Reading the interface of a minibinder for an ESX-1 secretion-associated protein

The surface this binder covers is long and almost entirely helical, a strip of leucines, valines and alanines interspersed with charged and polar side chains. It belongs to an ESX-1 secretion-associated protein from Mycobacteriaceae. The binder, a minibinder of 78 residues, meets it mainly with its first and third helices.

The target sequence is: MTDLLLQVDPEALLSFAQQLEGRADDLEAGLAAERAKVEDAVRRSGSMYTRDGRTAPVFKPLGSALSGVLDRAESNVQAVTATLRHDATMLREFVAQHEAAEQRAVRAWETGEIQVKPRGAA

The starting binder is: RERQKKAIDKFLKELAKAFKYLADHPEHPDETLRDIARFLRKSTRKMRAIGVDEGLLDADEKEAEAADQVAETLERMQ

Every structure and binding effect here comes from computation, and none is measured. Each mutant changes one binder residue in the incumbent, the best design so far, and is judged against it.

Does Leu56 to Phe, in the binder's third helix, bring a gain, a loss or no change? No change is predicted. The ring lies against the target's Val69, Arg72 and Ala73, just as the leucine does. Elsewhere, binder Asp53 picks up target Asn76 while binder Phe11 lets go of target Val69, so the extra bulk seems only to trade contacts. Leu56 stays.

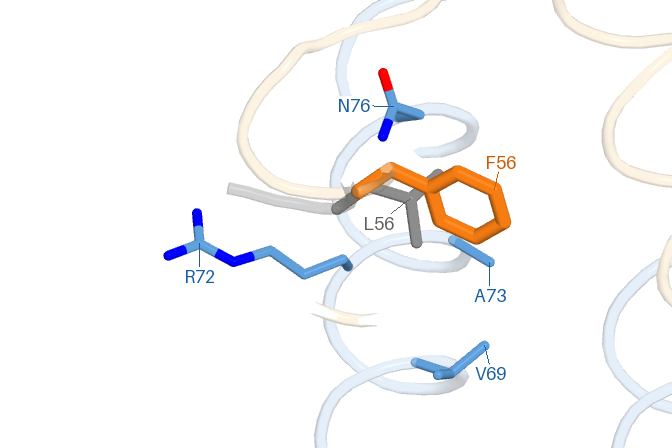
Leu56 to Phe, with the old side chain in gray, the new one in orange and target Val69, Arg72, Ala73 and Asn76 in blue. In every panel, a dashed line is a polar contact in that particular model; some don't hold up in repeat predictions, and the text doesn't count them.

What binding outcome should we expect from Gln69 to Arg, further along the same helix? It is likely comparable to the incumbent. The glutamine only grazes the target's Pro61, and the arginine, though longer and charged, does no more.

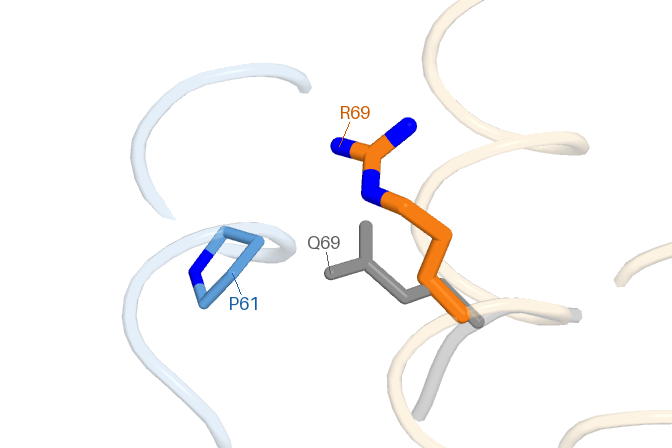
Gln69 to Arg beside target Pro61.

Does Leu12 to Glu, in the first helix, make the binder stick better? No, predicted binding is worse. The leucine rests on the target's Ala73, whereas the mutant cannot be placed reliably, so its contacts are unknown. A reasonable inference is that a carboxylate, which is costly to strip of water, is a poor substitute for a nonpolar side chain here.

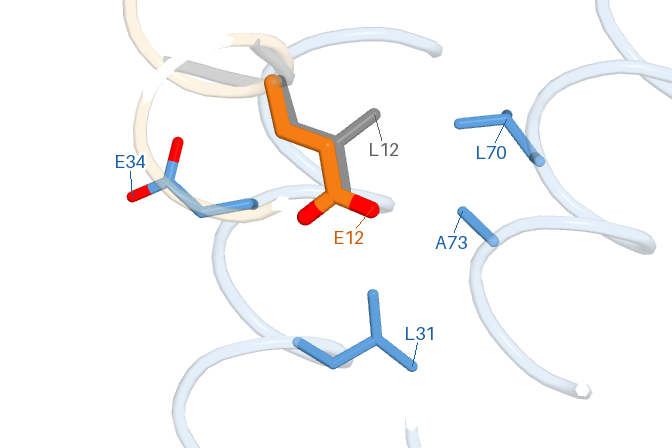
Leu12 to Glu, overlaid on the incumbent's pose, with target Leu31, Glu34, Leu70 and Ala73.

Is the interaction likely to be reinforced by Ala16 to Val, one turn further on? No, it is likely left as it is. Both side chains sit against the target's Lys37 and Val38. There appears to be room for the added methyl groups, but they reach no new partner.

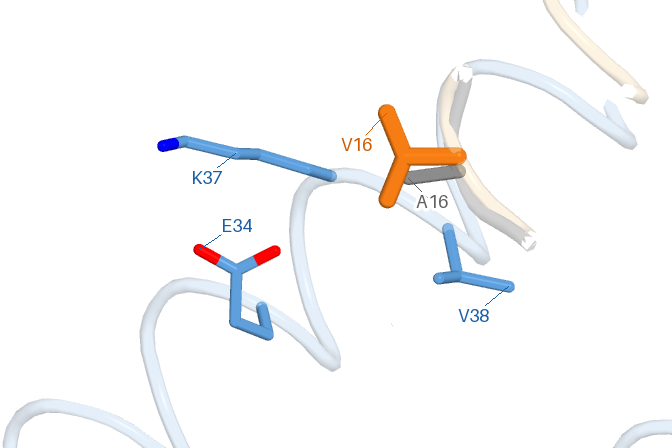
Ala16 to Val with target Glu34, Lys37 and Val38.

Gain, loss or no change from Leu56 to Met? The computed result is no change. Methionine is a flexible nonpolar residue of similar size, and it could plausibly cover the target's Val69, Arg72 and Ala73 as leucine does, but the modelled arrangement is too uncertain to tell. The starting design remains the incumbent.

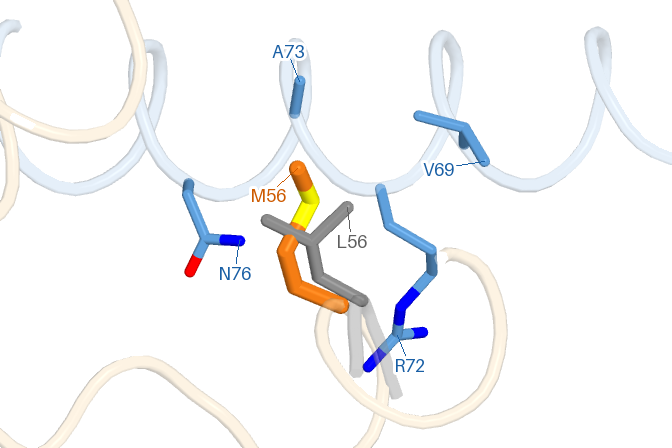
Leu56 to Met with target Val69, Arg72, Ala73 and Asn76.

How is Asp9 to Ile, in the first helix, expected to compare with the incumbent? Binding is likely improved. The aspartate makes only glancing contact with the target's Glu34, whereas the isoleucine settles against target Leu31, and binder Asp53 also gains contact with target Asn76. The mutation probably helps both by removing a negative charge near another one and by giving a target leucine a nonpolar partner. Ile9 is carried forward.

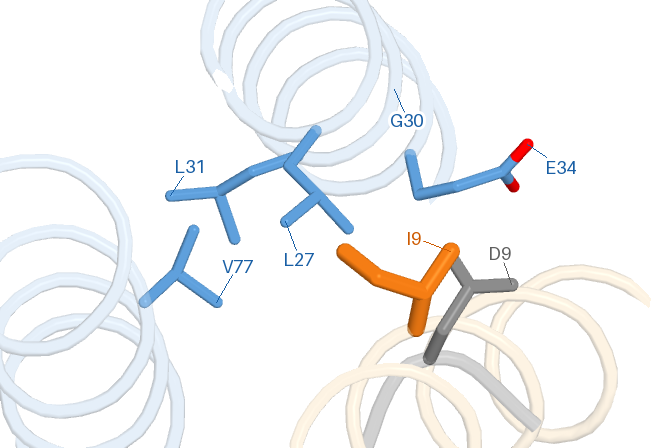
Asp9 to Ile with target Leu27, Gly30, Leu31, Glu34 and Val77.

Would you expect Gly55 to Glu, in the third helix, to make the binder hold more tightly? No, modelled binding stays roughly where it was. The glycine hardly reaches the target's Arg72, and the glutamate forms a salt bridge with it. Binder Lys5 gains a hydrogen bond to target Asn76 and binder Ala59 meets target Gly68, while binder Asp53 loses that asparagine. Salt bridges often return little because water already solvates both charges well, which may be the case here.

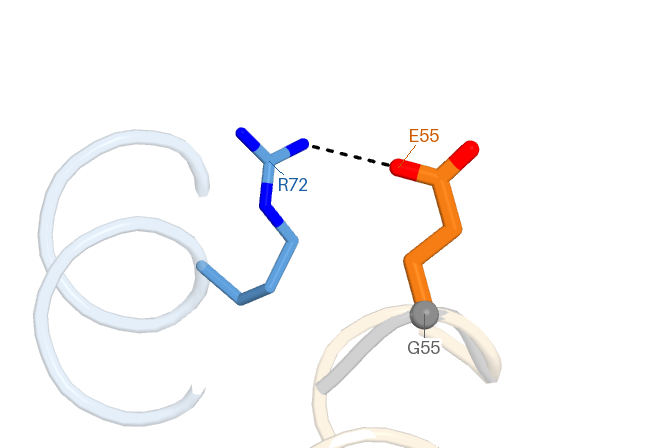
Gly55 to Glu beside target Arg72.

Is Leu56 to Tyr likely to strengthen the interaction? No, it likely undermines it. The tyrosine keeps the leucine's target partners, Val69, Arg72 and Ala73. Binder Lys5 gains a hydrogen bond to target Asn76, binder Leu12 reaches target Leu70, and binder Asp53 parts from Asn76. These contacts do not explain the loss, particularly as the similar phenylalanine is tolerated in the starting design.

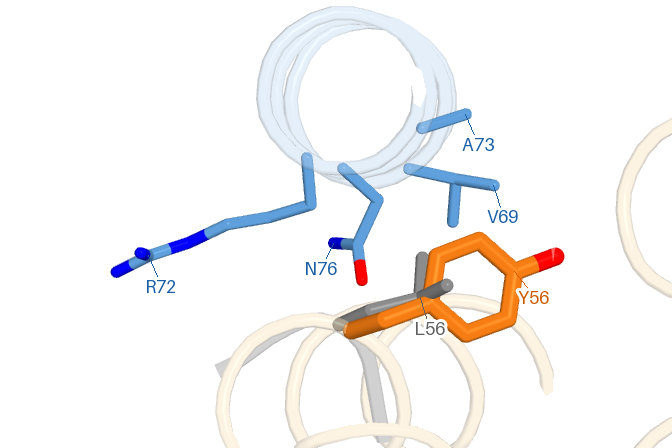
Leu56 to Tyr with target Val69, Arg72, Ala73 and Asn76.

Is Phe11 to Val, in the first helix, a gain, a loss or neither? It is a predicted loss. The phenylalanine leans on the target's Val69, and the mutant gives no dependable structure to compare. Valine may be too short to span the gap, and its branching close to the backbone is also less suited to a helix. Phe11 stays.

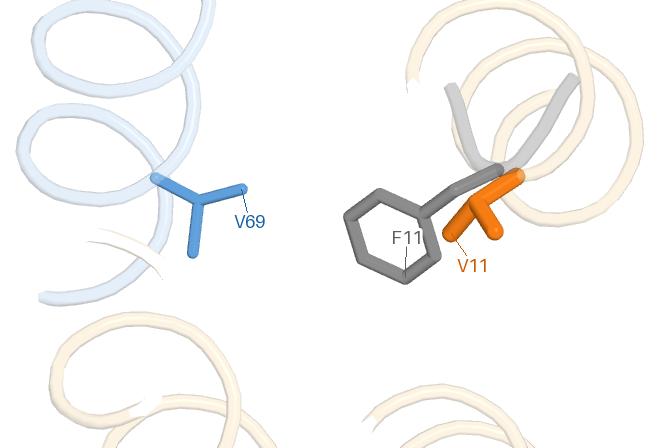
Phe11 to Val beside target Val69.

What is the expected outcome of Asp60 to Ile, in the third helix? Binding is likely better than the incumbent's. The aspartate just brushes the target's Val69, while the isoleucine packs against it. A valine side chain offers nothing to a carboxylate, so the likely benefit is that hydrocarbon now meets hydrocarbon. The new incumbent carries Ile9 and Ile60.

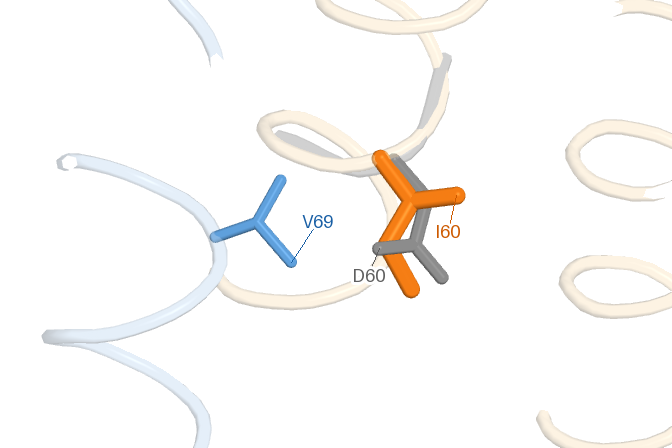
Asp60 to Ile beside target Val69.

Does Gln69 to Ile help the binder stick? No, predicted binding is about the same. The glutamine's faint contact with the target's Pro61 gives way to no consistent contact at all. Together with the arginine mutant, this suggests that binder position 69 lies too far toward the rim for its chemistry to matter much.

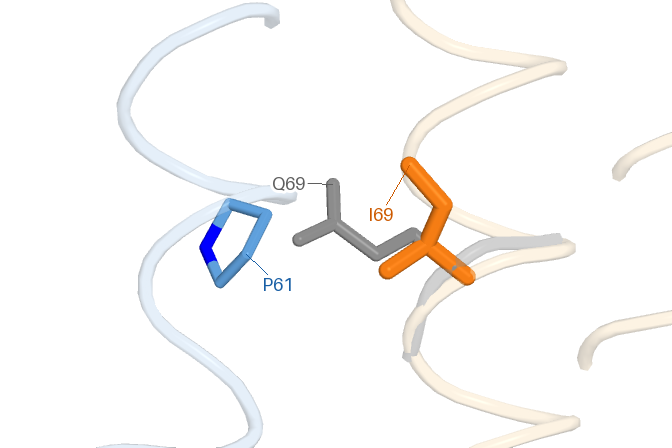
Gln69 to Ile beside target Pro61.

Is the interface likely to be reinforced by Lys5 to Arg, early in the first helix? No, it is likely about as strong as before. In the incumbent, the lysine lies against the target's Val77 and Val80, and the arginine instead touches target Leu27 and Val80. Binder Met77 gains target Val58, and binder Asp53 loses target Asn76. One long, positive side chain replaces another among nonpolar neighbours, which may be why little changes.

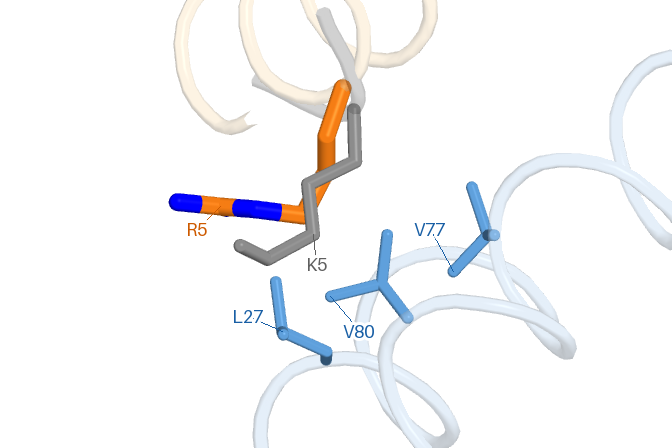
Lys5 to Arg with target Leu27, Val77 and Val80.

Does Phe19 to Val, later in the first helix, mean a gain, a loss or no change? A loss is predicted. The ring spans the target's Ala41, Val42 and Leu62, and the valine falls short of Leu62. Binder Val70 loses that leucine too. New contacts from binder Leu22 to target Met48, and a backbone hydrogen bond from binder Gly55 to target Arg72, apparently cannot make up for the thinner packing around it.

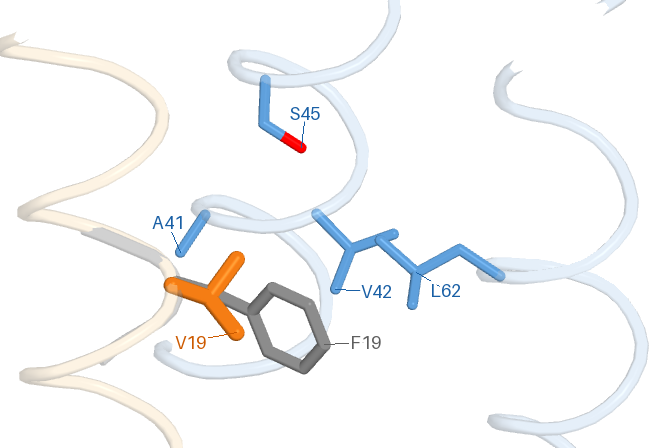
Phe19 to Val with target Ala41, Val42, Ser45 and Leu62.

How should Leu56 to Glu fare against the incumbent? Binding is likely comparable. The glutamate gives up the target's Val69 but stays against Arg72 and Ala73, and it forms hydrogen bonds to the backbone of target Ala73 and to target Asn76. Binder Leu12 gains target Leu70, while binder Asp53 loses Asn76. Polar bonds seem to offset the lost packing at this partly polar site. Leu56 is kept.

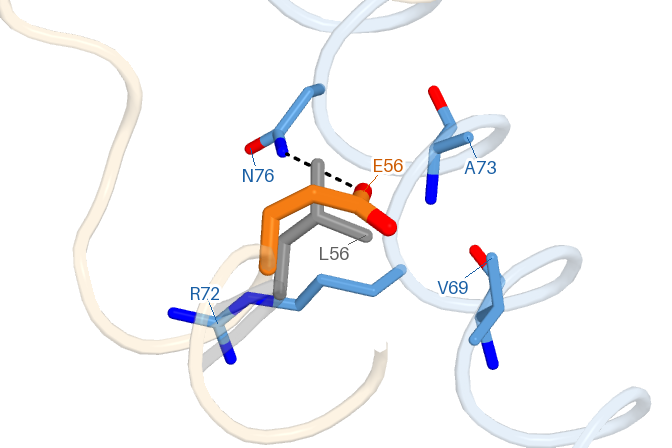
Leu56 to Glu with target Val69, Arg72, Ala73 and Asn76.

Does Lys5 to Ala make the binder stick better? Yes, predicted binding improves by a large margin. The alanine keeps the lysine's target partners, Val77 and Val80, and adds Leu27. Nearby, binder Glu2 now meets target Leu84, and binder Ile8 meets target Val77. When a smaller side chain brings its neighbours into contact, a natural inference is that the larger one was in the way. A methyl group may let the helix settle onto this nonpolar patch as neither lysine nor arginine does. Ala5 joins the incumbent.

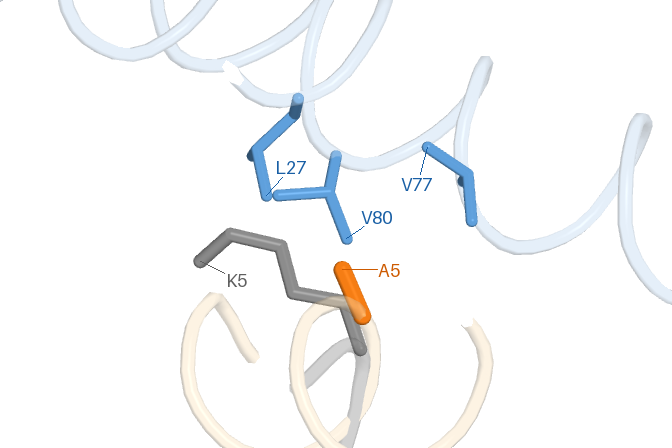
Lys5 to Ala with target Leu27, Val77 and Val80.

Is Lys13 to Arg, in the first helix, likely to reinforce the interaction? No, it likely leaves it much as it is. Both residues lie against the target's Glu34, and the arginine adds a salt bridge to it, but binder Leu12 loses touch with the same glutamate. The effects may cancel, or the bridge may simply be worth little. Lys13 stays.

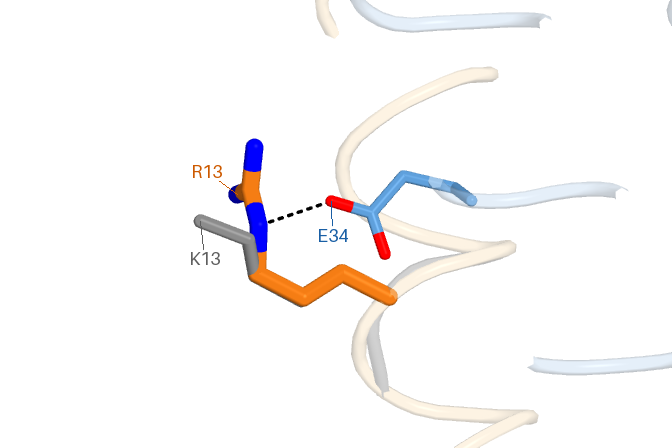
Lys13 to Arg beside target Glu34.

The best design overall combines Lys5 to Ala, Asp9 to Ile and Asp60 to Ile. It is predicted to bind far better than the starting design, and its interface is modelled with confidence.

Its sequence is: RERQAKAIIKFLKELAKAFKYLADHPEHPDETLRDIARFLRKSTRKMRAIGVDEGLLDAIEKEAEAADQVAETLERMQ

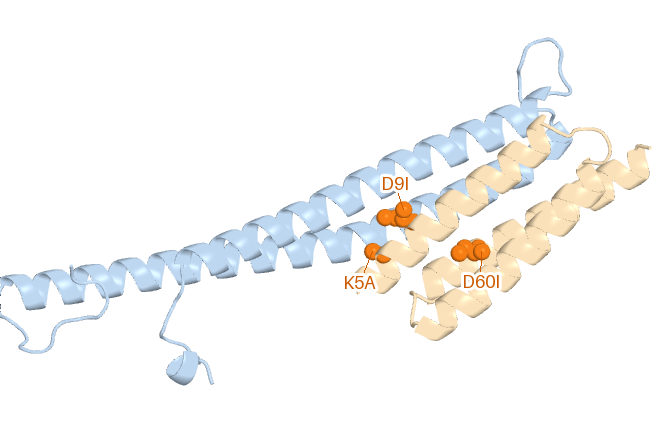
The whole final complex, with the target in pale blue, the binder in pale orange and the side chains that differ from the start as orange spheres.

What, then, does this target want from a binder? The predictions favor nonpolar side chains sized to the surface they face. On the binder's first helix, that means a small Ala5 against target Leu27, Val77 and Val80, a larger Ile9 against target Leu27, Gly30 and Leu31, and an aromatic Phe19 reaching from target Ala41 and Val42 to Leu62, with binder Phe11 and Leu12 retained. On the third helix, they favor Ile60 against target Val69. Binder Glu63, Ala66, Val70, Thr73 and Leu74 continue the modelled interface along the target from Val58 to Leu66, though no mutant tests them.

The predictions argue against long, charged side chains at binder position 5, acidic residues at 9, 12 and 60, and shrinking the rings at 11 or 19 to valine. Binder position 56 accepts leucine, phenylalanine, methionine or glutamate, but fares worse with tyrosine. Added salt bridges at 13 and 55, valine at 16 and changes at 69 bring no expected gain, so the predictions favor fitting the target's nonpolar patches closely and keeping charges off them.